Designing a minibinder against an Ekhidna N-acetyltransferase

The binder covers a patch of loops, strands and helices in the N-terminal part of its target, a RimJ/RimL family protein N-acetyltransferase from Ekhidna. This surface mixes prolines and other nonpolar groups with polar and charged side chains. All structures and binding outcomes here are computed predictions, not laboratory measurements.

Target sequence: MKKFYIPLSDDLITLLPMTKEHVLEMRKLSGDADVWTWYTEDLTSPDALQDWMMKRFEESQRGEKMTYAVQLNETGGIIGSSSYGHIDWEEKGIEIGWTWLGKKYIGSGINKHMKFLMLHHAFETMEIERLELRTDELNTRSRKAMEKIGAKHDGTLRNHRSTQGRKRRNTVVYSIIKSEWPEIKTTIFKEF

Starting binder, 93 residues: MPPTQDERDLARIIRLAERLLRSGSLDDYFAVVNAIHTGYVRQKRKKSSPEVEELIAFYSRLLEELDASSDPETLRRLIRELRRMLRKVKRRR

Predicted complex (target, then binder):
Amino acid sequence: MKKFYIPLSDDLITLLPMTKEHVLEMRKLSGDADVWTWYTEDLTSPDALQDWMMKRFEESQRGEKMTYAVQLNETGGIIGSSSYGHIDWEEKGIEIGWTWLGKKYIGSGINKHMKFLMLHHAFETMEIERLELRTDELNTRSRKAMEKIGAKHDGTLRNHRSTQGRKRRNTVVYSIIKSEWPEIKTTIFKEF
Amino acid sequence: MPPTQDERDLARIIRLAERLLRSGSLDDYFAVVNAIHTGYVRQKRKKSSPEVEELIAFYSRLLEELDASSDPETLRRLIRELRRMLRKVKRRR
């Protein structure tokens, strides 16, 4: 896992293996409750953010996640996070998720850069066979974003888990498979 | 004279590498790798010059070497090389 848990960058952003210093910087963004609307946890409070950090570090040490801090190259500032998780090295399955961006960066095109970097690394370096994206069934914007990058709806996990609103959610599962990536790369991501 | 950004980048990498040498922690390993990569990205955004290309190559090699090994002997050697490069960059102002 350490072999693949490396910085990924393009002209706009750099995805950095998350450190404690990055999480301290995330505090500038995490206090806005609007960031957490669709996230499984509410990280508004400093204590919640610290607990989140410790959980991600423990998961990384166990080889269960690769969590990135998202850096904007122009400013050097940390603007969000995303992760690989549910990693199955034997079957070459992976999920991209646990994604959040500071409110002013939502809808800015940055998410497409993040997805390109992570899809490219997954399929071309980690040689993944199946990549999953998951979201709340009711999160229409996230579902449309997944469809726009060529992911296909595989199904809905009914009553899948509780969220910070204490309501159980249905989770939709989308996927991209290895054989689809070359066409997605050269059409949807042709500018990349 | 105040340090340039290139000098600040190298000095920060040195401090983090010295910390990693003492701690051996994964967090400090990533801090070193991230600091080197940040310097690399900063050089890649500049107009090409022999000085810029030298730092790009230097940072690229450090990243490769740290990917292969982060044992104390490797770290001490990398710190010596970083200090030499910092002196070289200071001579350019």

The binder meets the target mainly through its second helix, while Arg12 on its first helix forms a salt bridge with target Glu21. Each round makes changes to the incumbent, the best binder so far, and they carry forward only if the variant replaces it.

1. Binder Asp27 lies against target Thr19 and Lys20, hydrogen bonding to the latter's backbone, and binder Phe30 rests on target Tyr5 and Pro17. What does Asp27→Leu + Phe30→Met do? Result: A large predicted loss, with no reliable bound arrangement. Removing either the hydrogen bond acceptor or the aromatic ring could be responsible.

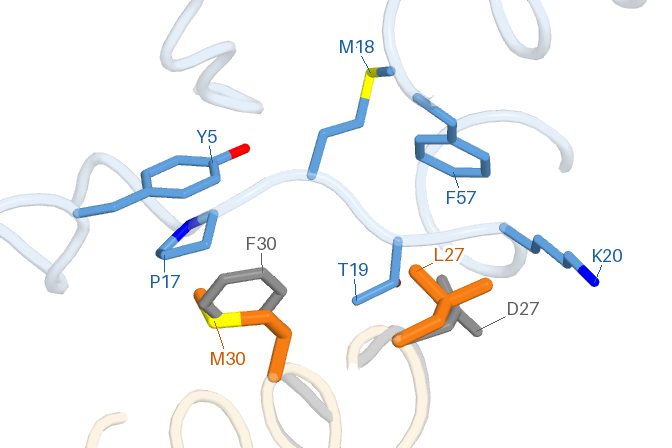
Asp27→Leu + Phe30→Met is overlaid on the earlier pose, with old side chains gray, new ones orange and target residues, including Tyr5, Pro17, Thr19 and Lys20, blue. Only one of the repeated predictions is pictured each time, with dashes for its possible hydrogen bonds; a bond that most other predictions lack is treated as absent in the text.

2. Binder Asn34, a turn along from Phe30, touches target Leu16 and hydrogen bonds to the backbone of target Pro17. How does Phe30→Tyr + Asn34→Asp fare? Result: It is computed to be strongly unfavorable, and the binder's placement becomes uncertain. Aspartate cannot donate asparagine's hydrogen bond, which may be the cause.

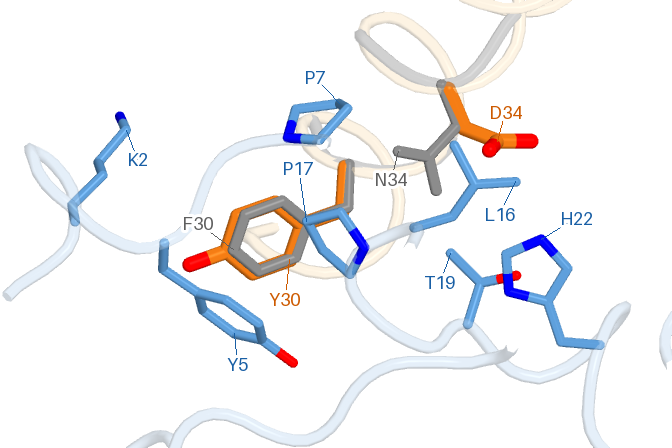
Phe30→Tyr + Asn34→Asp is overlaid on the earlier pose near target Tyr5, Leu16 and Pro17.

3. Binder Tyr29 leans on target Lys2, and binder His37 on target Pro7. What follows from Tyr29→Phe + His37→Phe? Result: The pair is predicted to diminish binding sharply, leaving no dependable complex. Both positions stay aromatic, which suggests that at least one of the original polar groups matters.

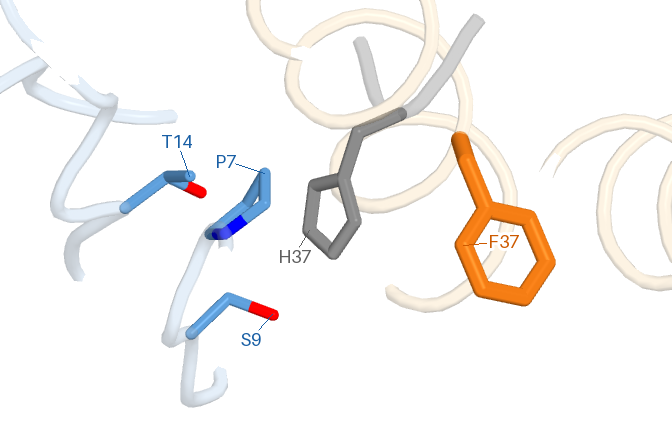
His37→Phe is overlaid on the earlier pose near target Pro7, Ser9 and Thr14.

4. Binder Arg19, on the first helix, has no lasting target contact, while binder Thr38 grazes target Gln71. What about Arg19→Tyr + Thr38→Tyr? Result: This is predicted to be very harmful. No clear docking emerges, so crowding by a ring at position 38 is only a guess.

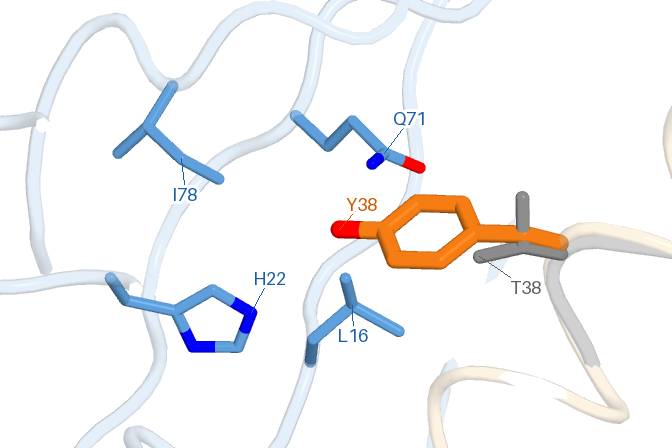
Thr38→Tyr is overlaid on the earlier pose near target Leu16, His22 and Gln71.

5. Binder Asn34 engages target Leu16 and Pro17, whereas Ser49, in a binder loop, has no regular partner. What does Asn34→Ala + Ser49→Thr bring? Result: A predicted loss. Ala34 still touches target Leu16 but lacks the hydrogen bond. Binder Asp27 loses its own hydrogen bond and its contact with target Thr19, binder Arg19 replaces Arg12 opposite target Glu21, and binder Arg45 reaches target Glu74. The lost bonds may outweigh the additions.

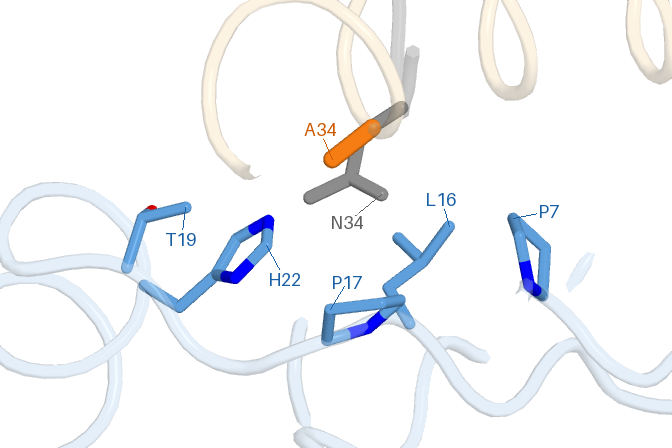
Asn34→Ala appears with target Leu16, Pro17 and His22.

6. Neither Leu26 on the binder's second helix nor Thr74 on its fourth touches the target consistently. How does Leu26→Phe + Thr74→Val turn out? Result: Predicted binding diminishes greatly, and the binder has no trustworthy placement. The contacts do not explain why.

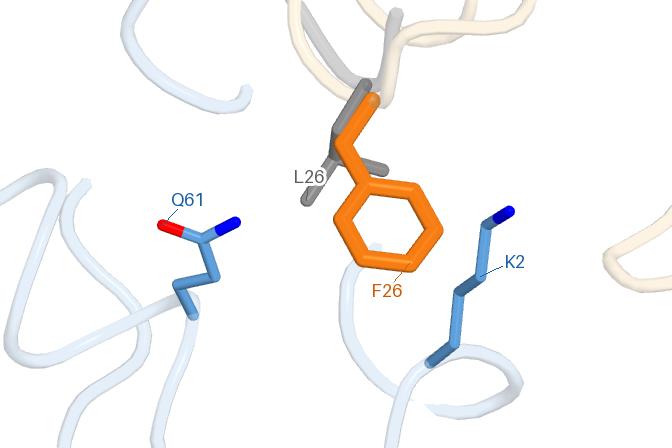
Leu26→Phe is shown with target Lys2 and Gln61.

7. Binder Arg45 hydrogen bonds to the backbone of target Asp11, and Asp67, on the binder's third helix, has no stable contact. What is the effect of Arg45→Gln + Asp67→Met? Result: It is computed to be unfavorable. Gln45 only brushes target Asp11 and Asn73, and Met67 skims target Ile6, probably too little to repay the lost bond.

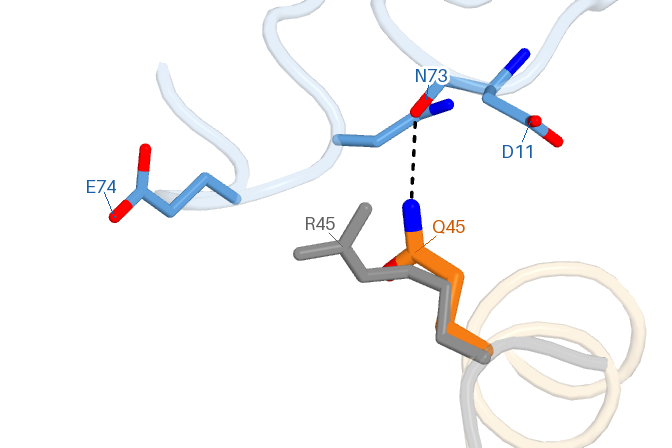
Arg45→Gln appears with target Asp11, Asn73 and Glu74.

8. Binder Phe30 and Asn34 together cover target Tyr5, Leu16 and Pro17. What happens with Phe30→Leu + Asn34→Gln? Result: The predicted loss is large, and no convincing complex forms. Leucine lacks the flat ring and glutamine holds its amide farther out, so either might spoil the fit.

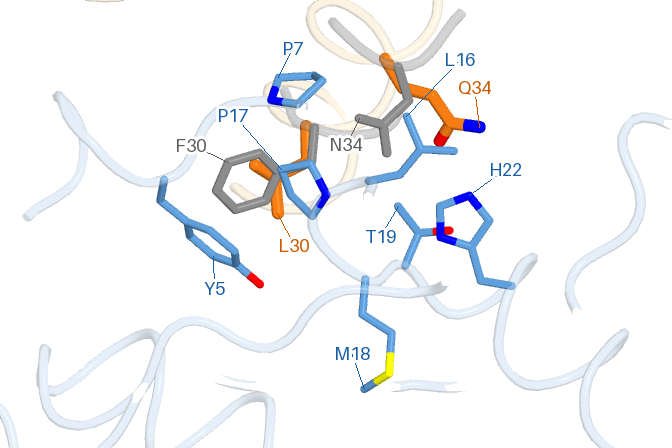
Phe30→Leu + Asn34→Gln is shown with target Tyr5, Leu16 and Pro17.

9. Binder Ala31 just reaches target Thr19, and binder Val33 sits against target Pro7. Where does Ala31→Ser + Val33→Ala lead? Result: The pair is predicted to be very harmful, with the binding geometry unresolved. Trimming valine plausibly removes nonpolar cover from the proline, though that change is not isolated.

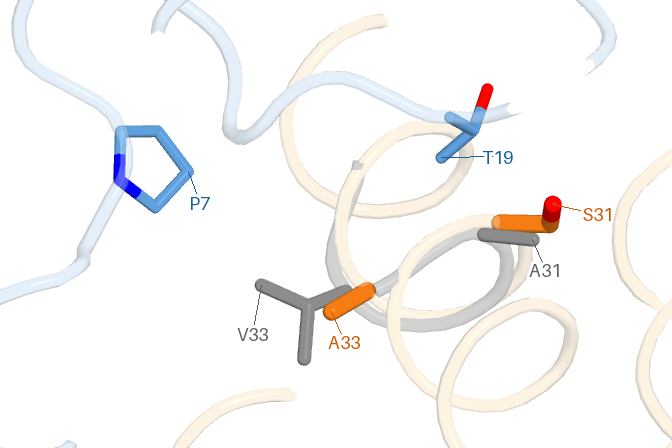
Ala31→Ser + Val33→Ala appears with target Pro7 and Thr19.

10. Ile13, on the binder's first helix, has no persistent target contact, while binder Phe30 meets target Tyr5 and Pro17. What comes of Ile13→Ala + Phe30→Tyr? Result: A predicted gain, and this variant becomes the incumbent. Tyr30 keeps the same partners and Ala13 acquires none, so the contacts cannot assign credit. Since tyrosine is accommodated here, suspicion in round 2 falls more on Asp34.

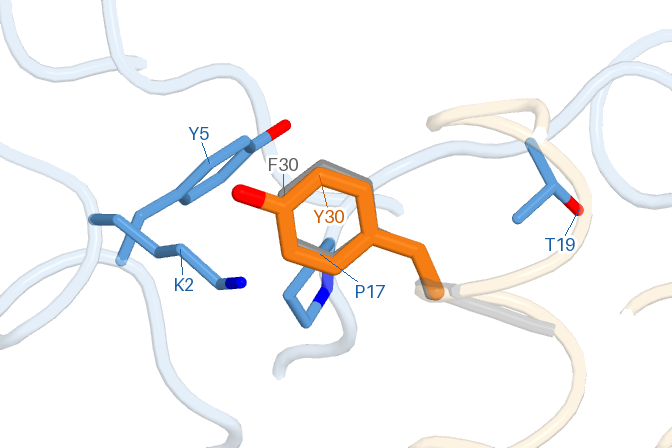
Phe30→Tyr is shown with target Lys2, Tyr5, Pro17 and Thr19.

11. Binder Ala31 lightly touches target Thr19, and Met85, on the binder's fourth helix, has no regular target partner. How does Ala31→Ser + Met85→Glu compare? Result: It is predicted to be helpful, and both changes carry forward. Ser31 still only grazes the threonine and Glu85 gains no contact, leaving the benefit unexplained. Serine's acceptance here points toward Val33→Ala as the trouble in round 9.

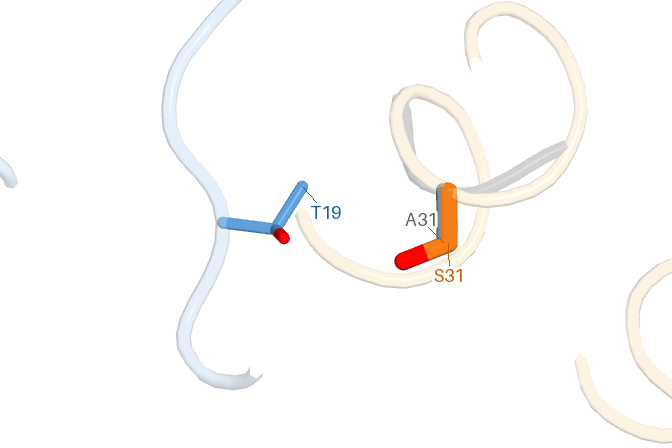
Ala31→Ser appears beside target Thr19.

12. Binder Tyr30 rests on target Tyr5 and Pro17, while binder Asp67 lacks a consistent contact. What does Tyr30→Met + Asp67→Tyr do? Result: It is computed to be strongly unfavorable, although Met30 keeps both partners and Tyr67 settles against target Ile6. A flexible chain may substitute poorly for a ring, but replacing Asp67 also accompanies the loss in round 7.

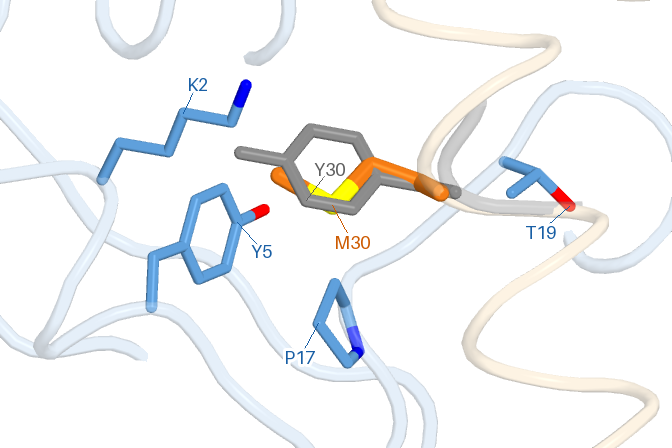
Tyr30→Met is shown with target Tyr5 and Pro17.

13. Binder Ser31 skims target Thr19, and binder His37 lies on target Pro7. What follows from Ser31→Asp + His37→Gln? Result: A large predicted loss, without a credible bound position. The added charge or the missing imidazole ring could each be to blame.

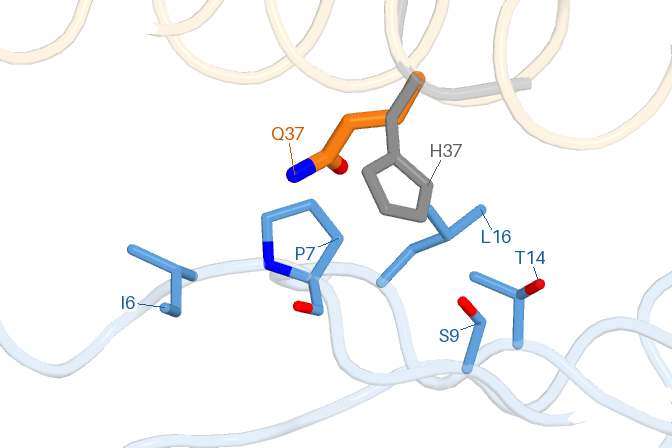
His37→Gln is overlaid on the earlier pose near target Pro7, Thr14 and Leu16.

14. Binder Tyr30 covers target Tyr5 and Pro17, next to the light contact between binder Ser31 and target Thr19. How does Tyr30→Trp + Ser31→Gly fare? Result: The changes are predicted to diminish binding severely, and docking becomes uncertain. Tryptophan may be too bulky, or glycine may loosen the helix.

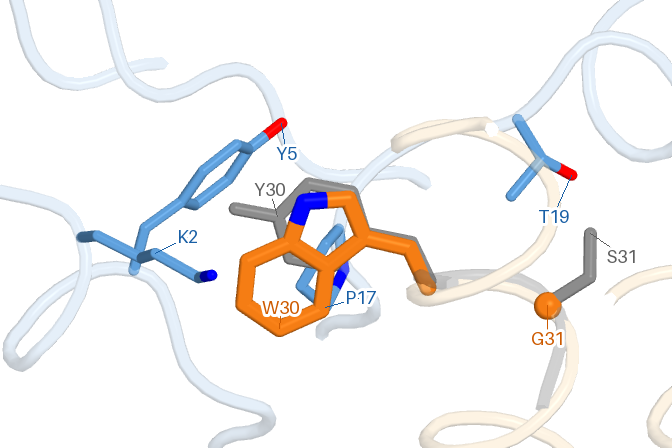
Tyr30→Trp + Ser31→Gly appears with target Tyr5, Pro17 and Thr19.

15. Binder Leu26 has no lasting target contact, and binder Asn34 touches target Leu16 while bonding to the backbone of target Pro17. What about Leu26→Glu + Asn34→Ala? Result: The pair is predicted to boost binding and joins the incumbent. Glu26 forms a salt bridge with target Lys2, which binder Tyr29 releases. Ala34 retains only target Leu16, and binder Arg45 picks up target Glu74. Because Ala34 accompanies a loss in round 5, the salt bridge is the likelier benefit, though the rest of the binder also differs.

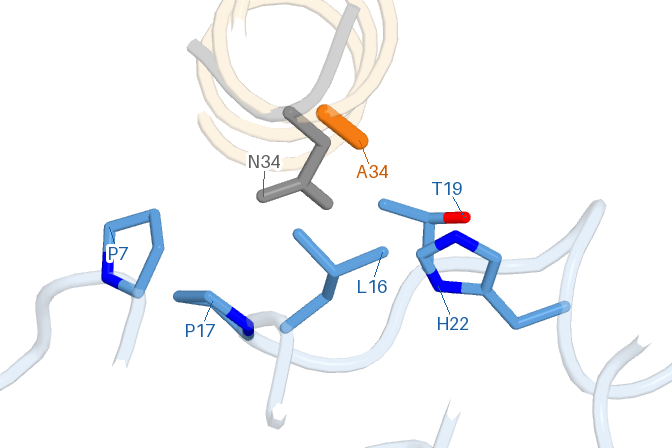
Asn34→Ala is shown with target Leu16, Pro17 and His22.

16. Binder Glu26 pairs with target Lys2, and binder Ala34 touches target Leu16. What is the effect of Glu26→Tyr + Ala34→Ser? Result: It is predicted to be harmful. Tyr26 lies against target Ser60 and Gln61, hydrogen bonding to the former's backbone. Ser34 hydrogen bonds to target His22, and binder Tyr29 returns to target Lys2. These contacts seem worth less than the charge pair and nonpolar packing they replace.

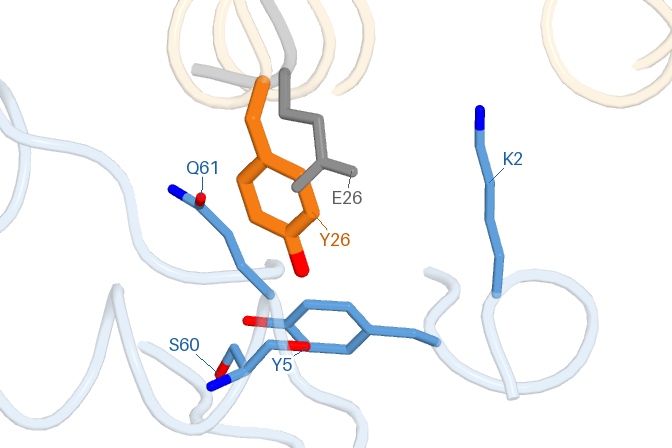
Glu26→Tyr appears with target Lys2, Ser60 and Gln61.

17. Binder Asp27 contacts target Thr19 and Lys20, with its backbone hydrogen bond to the lysine, and binder Arg45 lies along target Asn73 and Glu74. Where does Asp27→His + Arg45→Phe lead? Result: To a large predicted loss. His27 touches target Phe57 instead, while Phe45 keeps both partners and adds target Asp11. Target Glu21 trades its salt bridge with binder Arg12 for a hydrogen bond with binder Ser31. Losing the Asp27 and Arg12 anchors is a plausible cause.

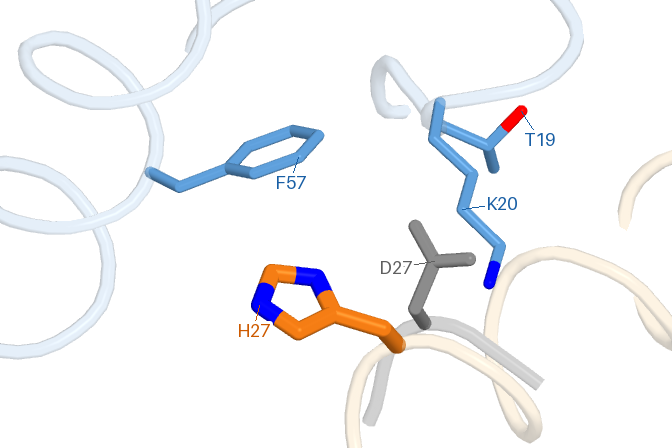
Asp27→His is shown with target Thr19, Lys20 and Phe57.

The best design is the incumbent from round 15, carrying Ile13→Ala + Leu26→Glu + Phe30→Tyr + Ala31→Ser + Asn34→Ala + Met85→Glu. It shows a large predicted gain over the start, and its interface is modelled with confidence.

Final sequence: MPPTQDERDLARAIRLAERLLRSGSEDDYYSVVAAIHTGYVRQKRKKSSPEVEELIAFYSRLLEELDASSDPETLRRLIRELRRELRKVKRRR

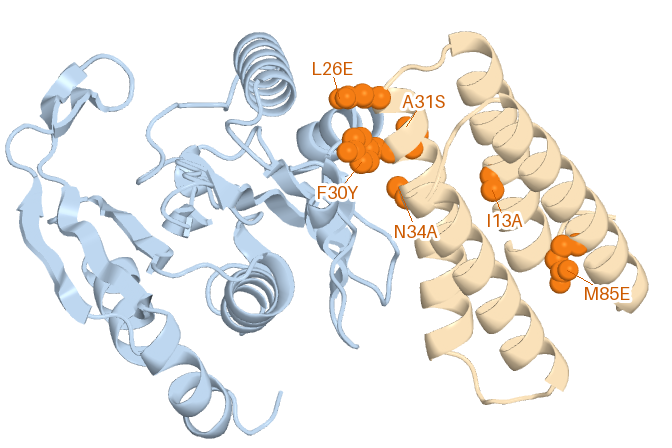
The whole final complex shows the target in pale blue and the binder in pale orange, with side chains that differ from the start as orange spheres.

For this target, the predictions favor a binder helix with a closely fitted center: tyrosine at 30 against target Tyr5 and Pro17, valine at 33 and histidine at 37 over target Pro7, and a compact residue at 34 against target Leu16. Alanine serves there when accompanied by glutamate at 26.

Around that center, they favor polar anchors: an acid at 26 for target Lys2, aspartate at 27 for the backbone of target Lys20, and arginine at 12 for target Glu21. Farther along, binder Thr38 hydrogen bonds to target Gln71, binder Val41 meets target Asn73, and binder Arg45 spans target Asn73 and Glu74.

The predictions argue against methionine, leucine or tryptophan at 30, aspartate or glutamine at 34, aromatic rings at 26 or 38, and replacing binder Asp27, Val33, His37 or Arg45. Every change is tested with a partner, so each of these preferences remains an inference.